# A nanobody against a DUF7053 domain-containing protein

The starting design is a 112-residue nanobody set against a helix and neighbouring loops of a DUF7053 domain-containing protein from Pleosporomycetidae. All structures here are computed, as is every verdict on whether an edit strengthens, weakens or maintains binding.

Target sequence, possibly a single domain: MAPTTTVSTPLTTSTPELVVATMHNHEAFIKITTPALITYSKTSTEEPAVDVPITYSVTDKKLMGQTTYTLTLTNRATGIDTHVVAKPPVGSLIIKGEWRVVDGAIKEDVTIDTQFPMKNMVKGNIEKTHPEQHMGLIAEAGKA

Starting nanobody: EVQLVESGGGLVQAGGSLRLSCVASGISLKNLDLAWYRQPPGNERDWVATIMGDKTEYADSVKGRFTVSRDNAKNTLYLQMNSLEPEDTATYYCWDFFDDIWGQGTLVTVSS

Co-folded model of the target and the binder:
Amino acid sequence: MAPTTTVSTPLTTSTPELVVATMHNHEAFIKITTPALITYSKTSTEEPAVDVPITYSVTDKKLMGQTTYTLTLTNRATGIDTHVVAKPPVGSLIIKGEWRVVDGAIKEDVTIDTQFPMKNMVKGNIEKTHPEQHMGLIAEAGKA
Amino acid sequence: EVQLVESGGGLVQAGGSLRLSCVASGISLKNLDLAWYRQPPGNERDWVATIMGDKTEYADSVKGRFTVSRDNAKNTLYLQMNSLEPEDTATYYCWDFFDDIWGQGTLVTVSS
Repeated sequence: MAPTTTVSTPLTTSTPELVVATMHNHEAFIKITTPALITYSKTSTEEPAVDVPITYSVTDKKLMGQTTYTLTLTNRATGIDTHVVAKPPVGSLIIKGEWRVVDGAIKEDVTIDTQFPMKNMVKGNIEKTHPEQHMGLIAEAGKA
Repeated sequence: EVQLVESGGGLVQAGGSLRLSCVASGISLKNLDLAWYRQPPGNERDWVATIMGDKTEYADSVKGRFTVSRDNAKNTLYLQMNSLEPEDTATYYCWDFFDDIWGQGTLVTVSS
């Protein structure tokens, strides 16, 4: 199944290994990829490891109030998978991301499952905002 | 305080026209992704139209009859509704998707 969109950002200042290690640091990953973060908490009992899904409850600031959604992070050998389950006021929203450090870049394949036309709104937002998230991960990895 | 306020609803005969307005205060509509939804009596809210930058999209049931537009100088979103049918009877809402802000709604009643 083809992704809804792909966002790719070249590594400019770090190595694939350090970037993957930063992705596997869930506190760093969540803080970098969630710029409006209010709080988060781990809701699963397992500890992070490759191929072990770890679930968090994440609360973000909105212009008027806040929103809470479920985020599942699964470390992969060369990246991380993300799974967001949110409840917008109308319908439902599931966002799946496959983040891989390949070919000298962060490549993020995103699948969006929501009612039309919100899919296009979410796709556009991801394409606008996720390059900065990638650069944030690369910059954090460079501090190591 | 951020508000969206819809107006322009009313009673109209089938075949008639109305223009709805959604006036924003406390936030600029420029560059926002905005939508019109409607809630028929006793039913869920249904999508009507979307404006994202210069791109507009419409539900099949209103395509060709309704036009969404934005006037940045007046900070207002419009819905021009032509060739109205009784099935268009609903409370119409404007919505700022990413900020999750709705207006209070304006009632449109189309009589046969």

Numbering runs sequentially along each chain, with no antibody scheme. The binder's D33, T50, M52, F97 and F98 surround M121 on the target helix, while its W47 and E57 meet target F116 just before that helix. Binder V2, I27 and D99 through I101 cover the target's K62–M64 loop, and binder Y37, W95 and W102 lie against a second loop at P89 and V90.

Each variant is compared with the reference, the best design so far, which begins as this one.

## The CDRs against the helix and loops

E57D/D99L is expected to hurt. In the reference, binder E57 rests on target F116 and hydrogen-bonds to N120, while binder D99 touches target L63. The edits shorten one acid and make the other hydrophobic, but the variant has no reliable pose to show which matters.

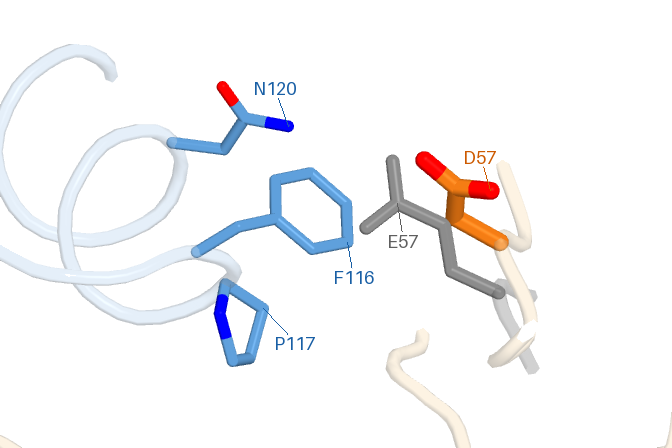
E57D beside target F116, P117 and N120, with the old side chain gray, the new one orange and target residues blue. The close-ups each come from a single predicted structure, whose polar contacts are dashed; the text goes by what most predictions agree on, which may be fewer bonds.

D33S/E57P/D100N is also expected to hurt. It removes acids that contact the target's M121, F116/N120 and K62/P89, respectively. Proline cannot supply the hydrogen bond to target N120, though with the placement uncertain, that is only a possible cause.

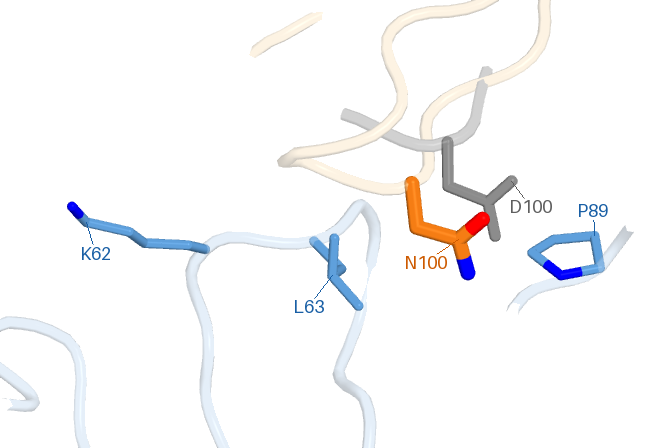
D100N with target K62, L63 and P89.

For D33F/T50V/F97W, the expected effect is harmful. All three binder positions originally touch target M121, and F97 also reaches M118 and V122. Larger rings might crowd this patch, but no dependable structure emerges to check.

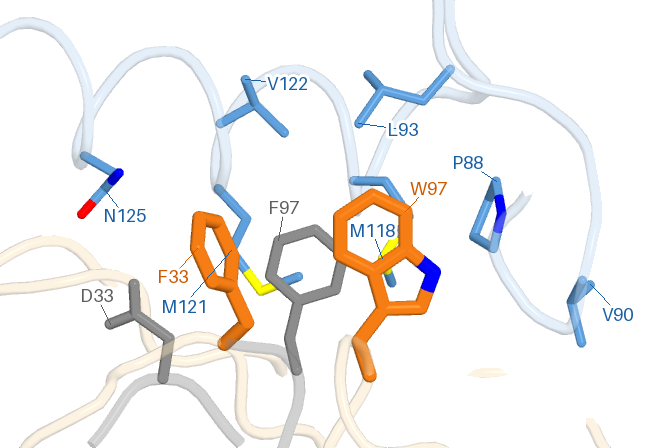
F97W and D33F near target P88, V90, L93, M118, M121, V122 and N125.

D33I/T50Y/F97A is expected to hurt too. It redistributes bulk around target M121, adding a ring at binder position 50 and removing one at 97. The binding mode is unresolved, so crowding and lost packing cannot be told apart.

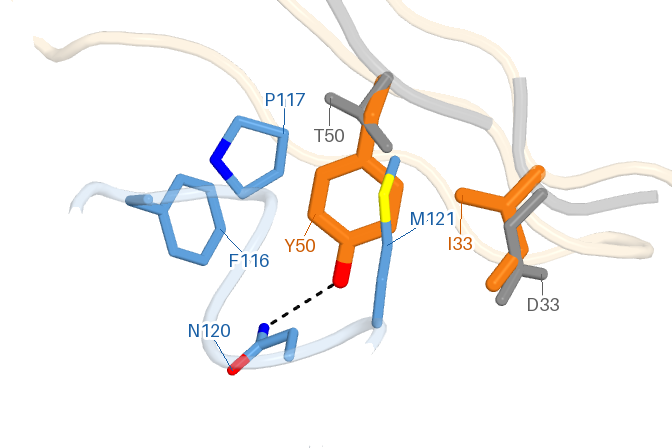
T50Y and D33I near target F116, P117, N120 and M121.

With I27L/D33V/D100S, binding is expected to suffer. The replaced residues touch the target's L63, M121 and K62/P89, respectively. Losing acids near a lysine could be costly, but the model cannot place this variant with confidence.

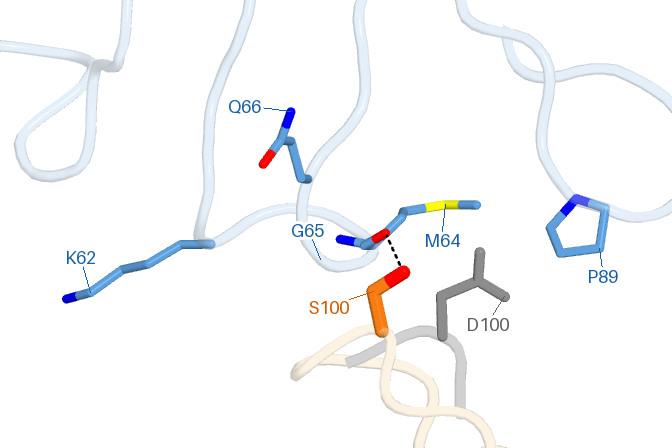
D100S with target K62, M64, G65, Q66 and P89.

The combination D33P/L34A/F98Y is expected to hurt. In the reference, binder D33 contacts target M121, L34 only grazes it, and F98 covers target M121, V122 and N125. Proline and a smaller neighbour could distort CDR1, although again there is no trustworthy pose.

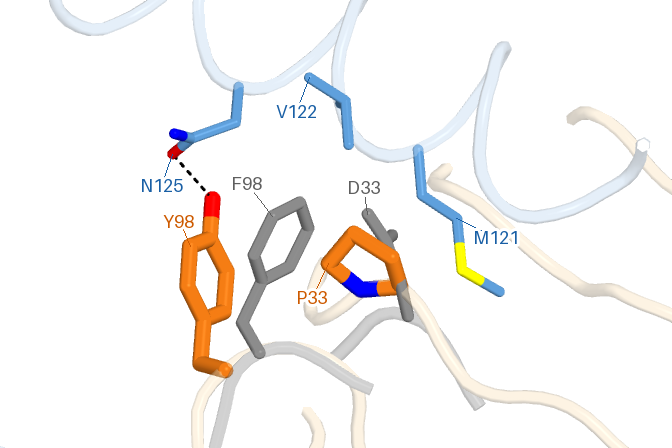
F98Y and D33P beside target M121, V122 and N125.

## Around target M121

N31D/A35I/M52Q is expected to help and becomes the reference. Binder I35 packs against target M121, which alanine hardly reached. Q52 keeps methionine's contact with that residue and adds a hydrogen bond to its backbone, while binder F97 loses touch with it. Position 31 has no stable contact either way. Hydrophobic filling and a well-placed amide plausibly both contribute, but neither is tested alone.

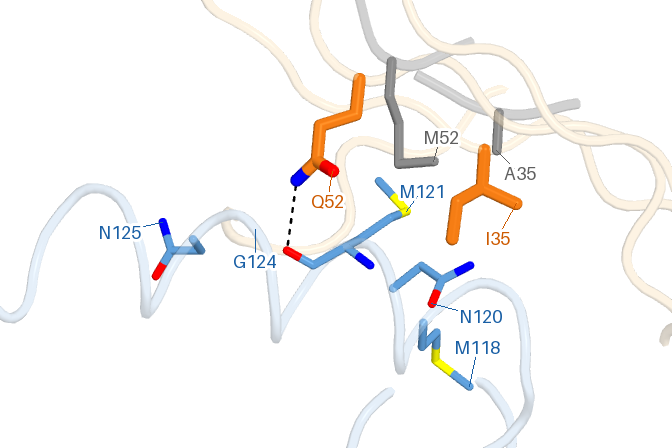
M52Q and A35I with target M118, N120, M121, G124 and N125.

Q52R/F98N/D99N is expected to make little difference, so the reference stays. Binder R52 still touches target M121 but lacks the backbone hydrogen bond. N98 gives up phenylalanine's helix contacts and its backbone bond to target K62, while N99 remains on target L63. New packing of binder F97 on target M121, and of binder Y37 and W102 on target P89, may compensate.

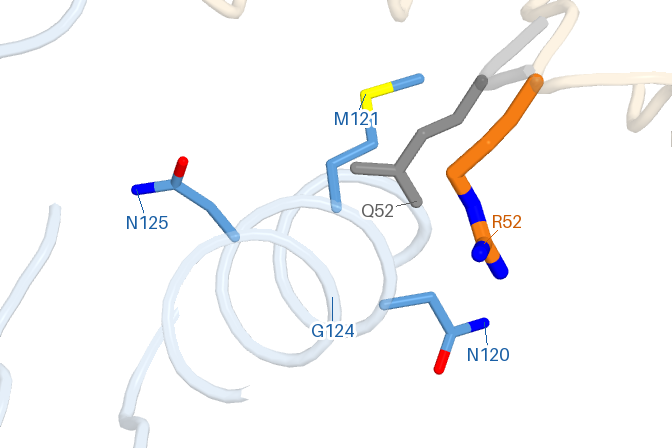
Q52R with target N120, M121, G124 and N125.

I27K/L34I/F98I is expected to hurt. Of F98's contacts, I98 keeps only target N125, losing M121, V122 and the bond to K62. Binder K27 loses a faint contact with target L63, and position 34 stays marginal. Reduced helix coverage is an incomplete explanation, since the preceding variant shed more at position 98 with no predicted penalty.

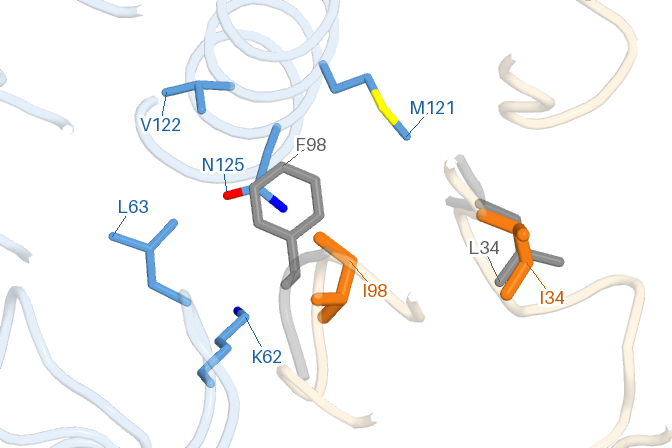
F98I and L34I near target K62, L63, M121, V122 and N125.

E57D/F97I is expected to help, and both edits are carried forward. Binder D57 stays on target F116, while I97 contacts target M118 and M121 in place of M118 and V122. Binder L4 gains target M64, and binder L32 and D96 gain target L63, although binder F98, D99 and D100 each give up a contact. The smaller, branched side chain may let the binder settle differently between helix and loop. E57D also appeared in the unfavorable pairing with D99L, so its company seems to matter.

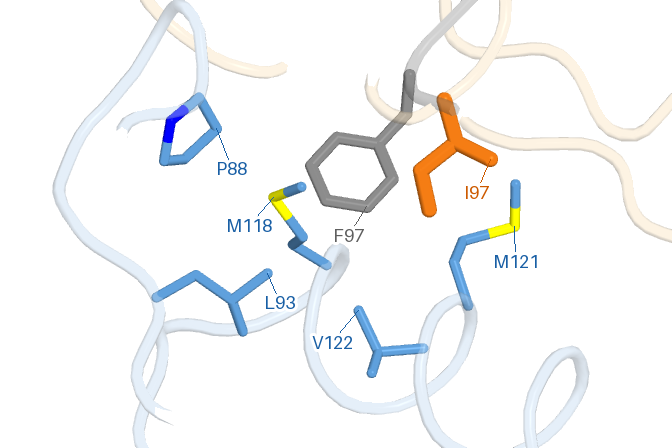
F97I with target P88, L93, M118, M121 and V122.

## Between the K62–M64 loop and the helix

The pair L32N/L34V is expected to hurt. Binder N32 loses leucine's packing on target L63, while position 34 still only brushes target M121. Binder L4 and I27 also leave the loop, and Q52 loses its backbone bond, despite added contacts for binder W95 and D100. A polar amide is probably a poor partner for target L63, though V34 could also alter CDR1's shape.

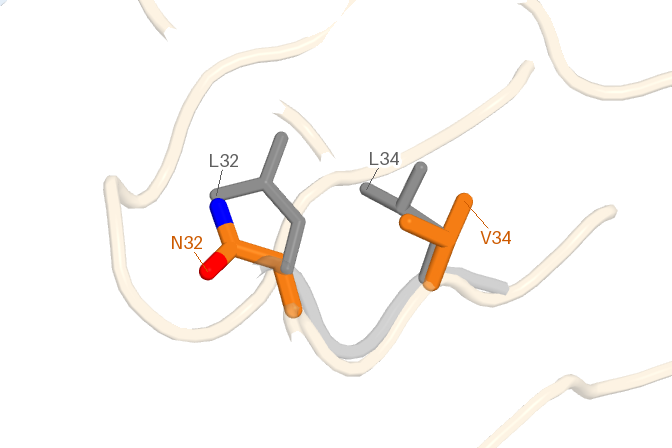
L32N and L34V, with the old binder overlaid on the new pose and no target residue near enough to draw.

L34V/D57E/F98Q is expected to hurt badly. Binder F98 had packed against target K62, L93, M118 and V122, whereas Q98 merely skims K62, N125 and K128. Positions 34 and 57 keep their contacts, but binder L4, I27 and L32 lose the target loop. The ring may matter more in this reference than earlier. However, both L34V variants lose contacts with that loop, so valine is also suspect.

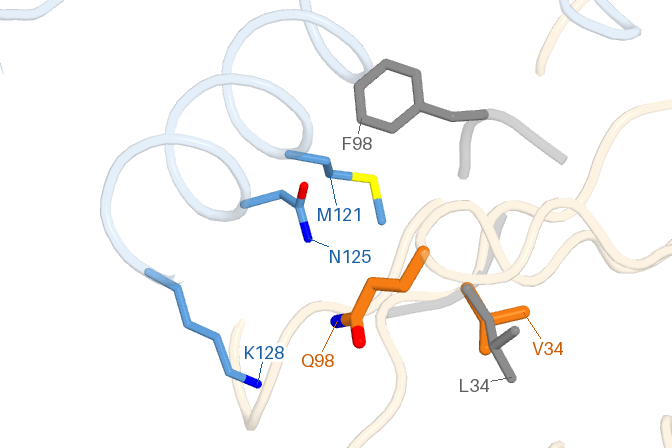
F98Q and L34V near target M121, N125 and K128, with the old binder overlaid on the new pose.

For Y58L/D96E/F98Y, the expectation is that it hurts. Binder L58 loses a slight contact with target F116, and E96 loses target L63. Y98 keeps target K62, touches N125 and hydrogen-bonds to the M121 backbone, but leaves L93, M118 and V122. Binder D100 also loses its backbone bond to target Q66. The hydroxyl may draw the ring away from the hydrophobic patch, though the other edits could share responsibility.

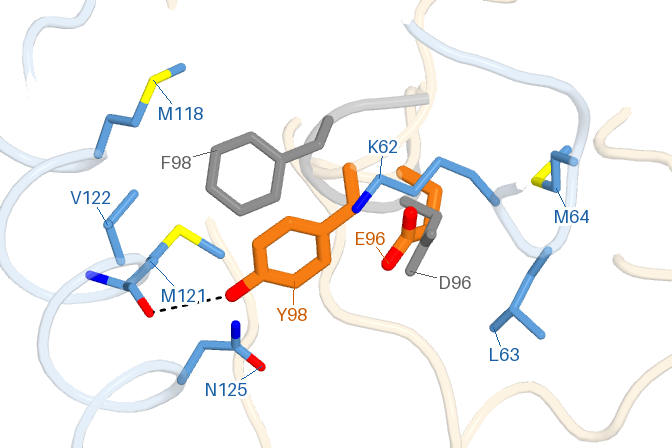
F98Y and D96E with target K62, L63, M64, M118, M121, V122 and N125.

## Along the helix from P117 to N125

L29I/D57E is expected to be about neutral and is not kept. Binder position 29 makes no lasting contact in either form. E57 retains target F116 and adds P117, and binder W47 gains a hydrogen bond to the target's F116 backbone. Either acid seems acceptable here, which points to F97I as the likelier source of the earlier gain.

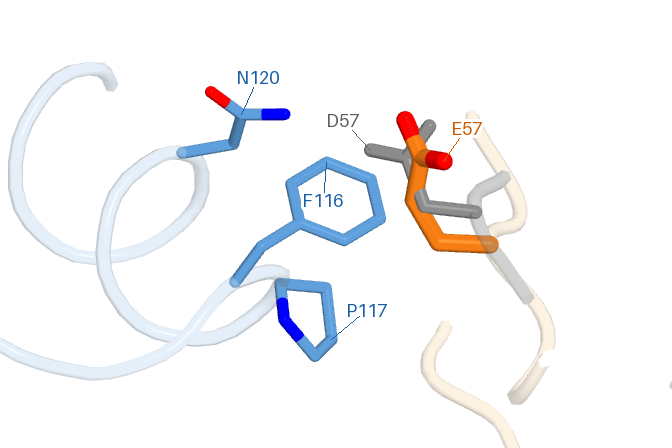
D57E with target F116, P117 and N120.

D31G/D33E/T50G is expected to help, making it the new reference. Where D33 scarcely touched target M121, the longer E33 packs against and hydrogen-bonds to target N125. G50 gives up most of threonine's contact with target P117 and M121, while binder I35 gains target P117 and M118. G31 drops a glancing contact with target K128. Glutamate's reach and the room left by glycine may together seat the helix better.

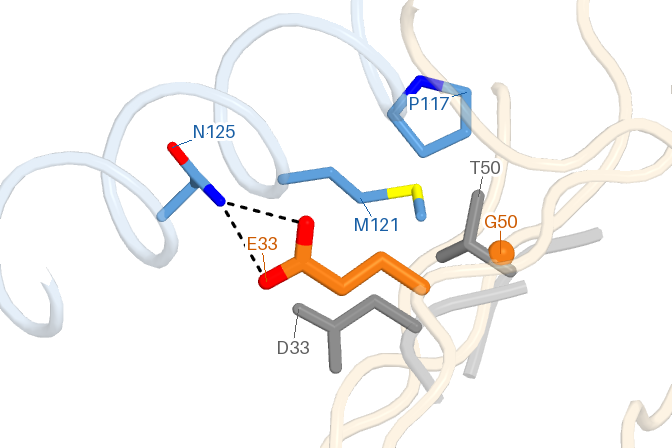
D33E and T50G with target P117, M121 and N125.

Q52Y/D99N is expected to hurt severely. Binder Y52 packs on target P117, N120 and M121 and hydrogen-bonds to N120, but forfeits the M121 backbone bond. D99 had packed on target K62 and M64 and bonded to the M64 and G65 backbone, whereas N99 only contacts L63. Binder L4, I27 and L32 also lose the loop. D99N was part of a neutral variant when aspartate lacked those bonds, so any cost probably depends on this arrangement. Tyrosine's bulk may also displace the binder.

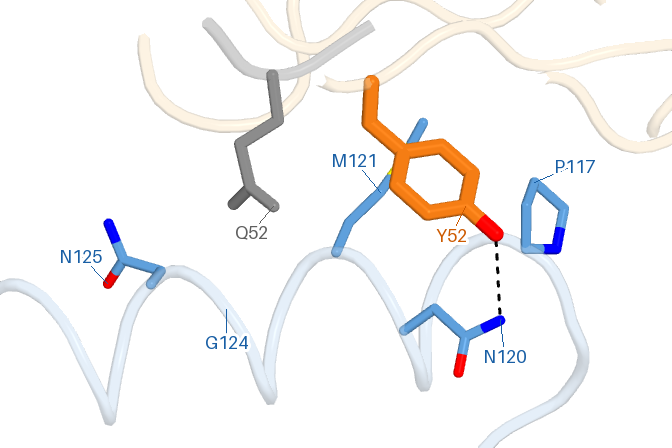
Q52Y with target P117, N120, M121, G124 and N125.

## The resulting interface

The best design carries N31G/D33E/A35I/T50G/M52Q/E57D/F97I. It is predicted to bind far better than the start, and its modelled interface is confident.

Final nanobody: EVQLVESGGGLVQAGGSLRLSCVASGISLKGLELIWYRQPPGNERDWVAGIQGDKTDYADSVKGRFTVSRDNAKNTLYLQMNSLEPEDTATYYCWDIFDDIWGQGTLVTVSS

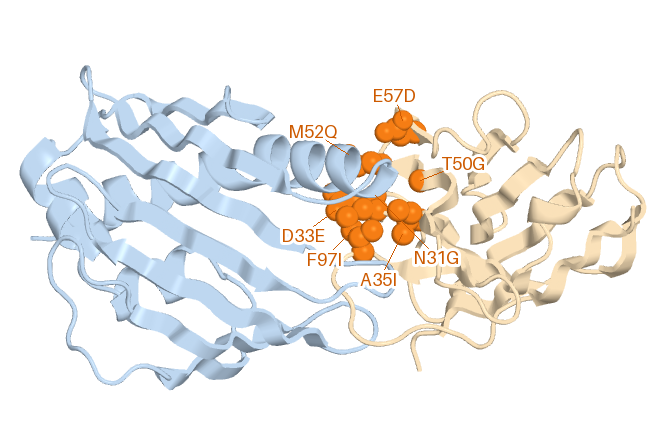
The whole final complex, with the target pale blue, the binder pale orange and side chains that differ from the start as orange spheres.

## What this target wants

The predictions favor a hydrophobic center with polar edges on the helix. Binder I35 and I97 cover target M118 and M121, F98 reaches target L93 and V122, and glycine at 50 leaves room. Around them, binder E33, Q52 and D57 hydrogen-bond to the target's N125, M121 backbone and N120, respectively. Position 57 appears to accept either acid.

At the loops, the models favor hydrophobic binder residues: V2, L4 and I101 on target M64, I27 and L32 on target L63, and Y37, W47 and W95 on target P89. Binder R45 bonds to that proline's backbone. Binder D99 bonds to the target's M64–G65 backbone, and D100 to the Q66–T68 strand.

The predictions argue against aromatic rings at binder positions 33, 50 and 52, a polar residue at 32, and replacing L34, or F98 and D99 in their final arrangement. Every variant combines edits, so these preferences are inferences from combinations.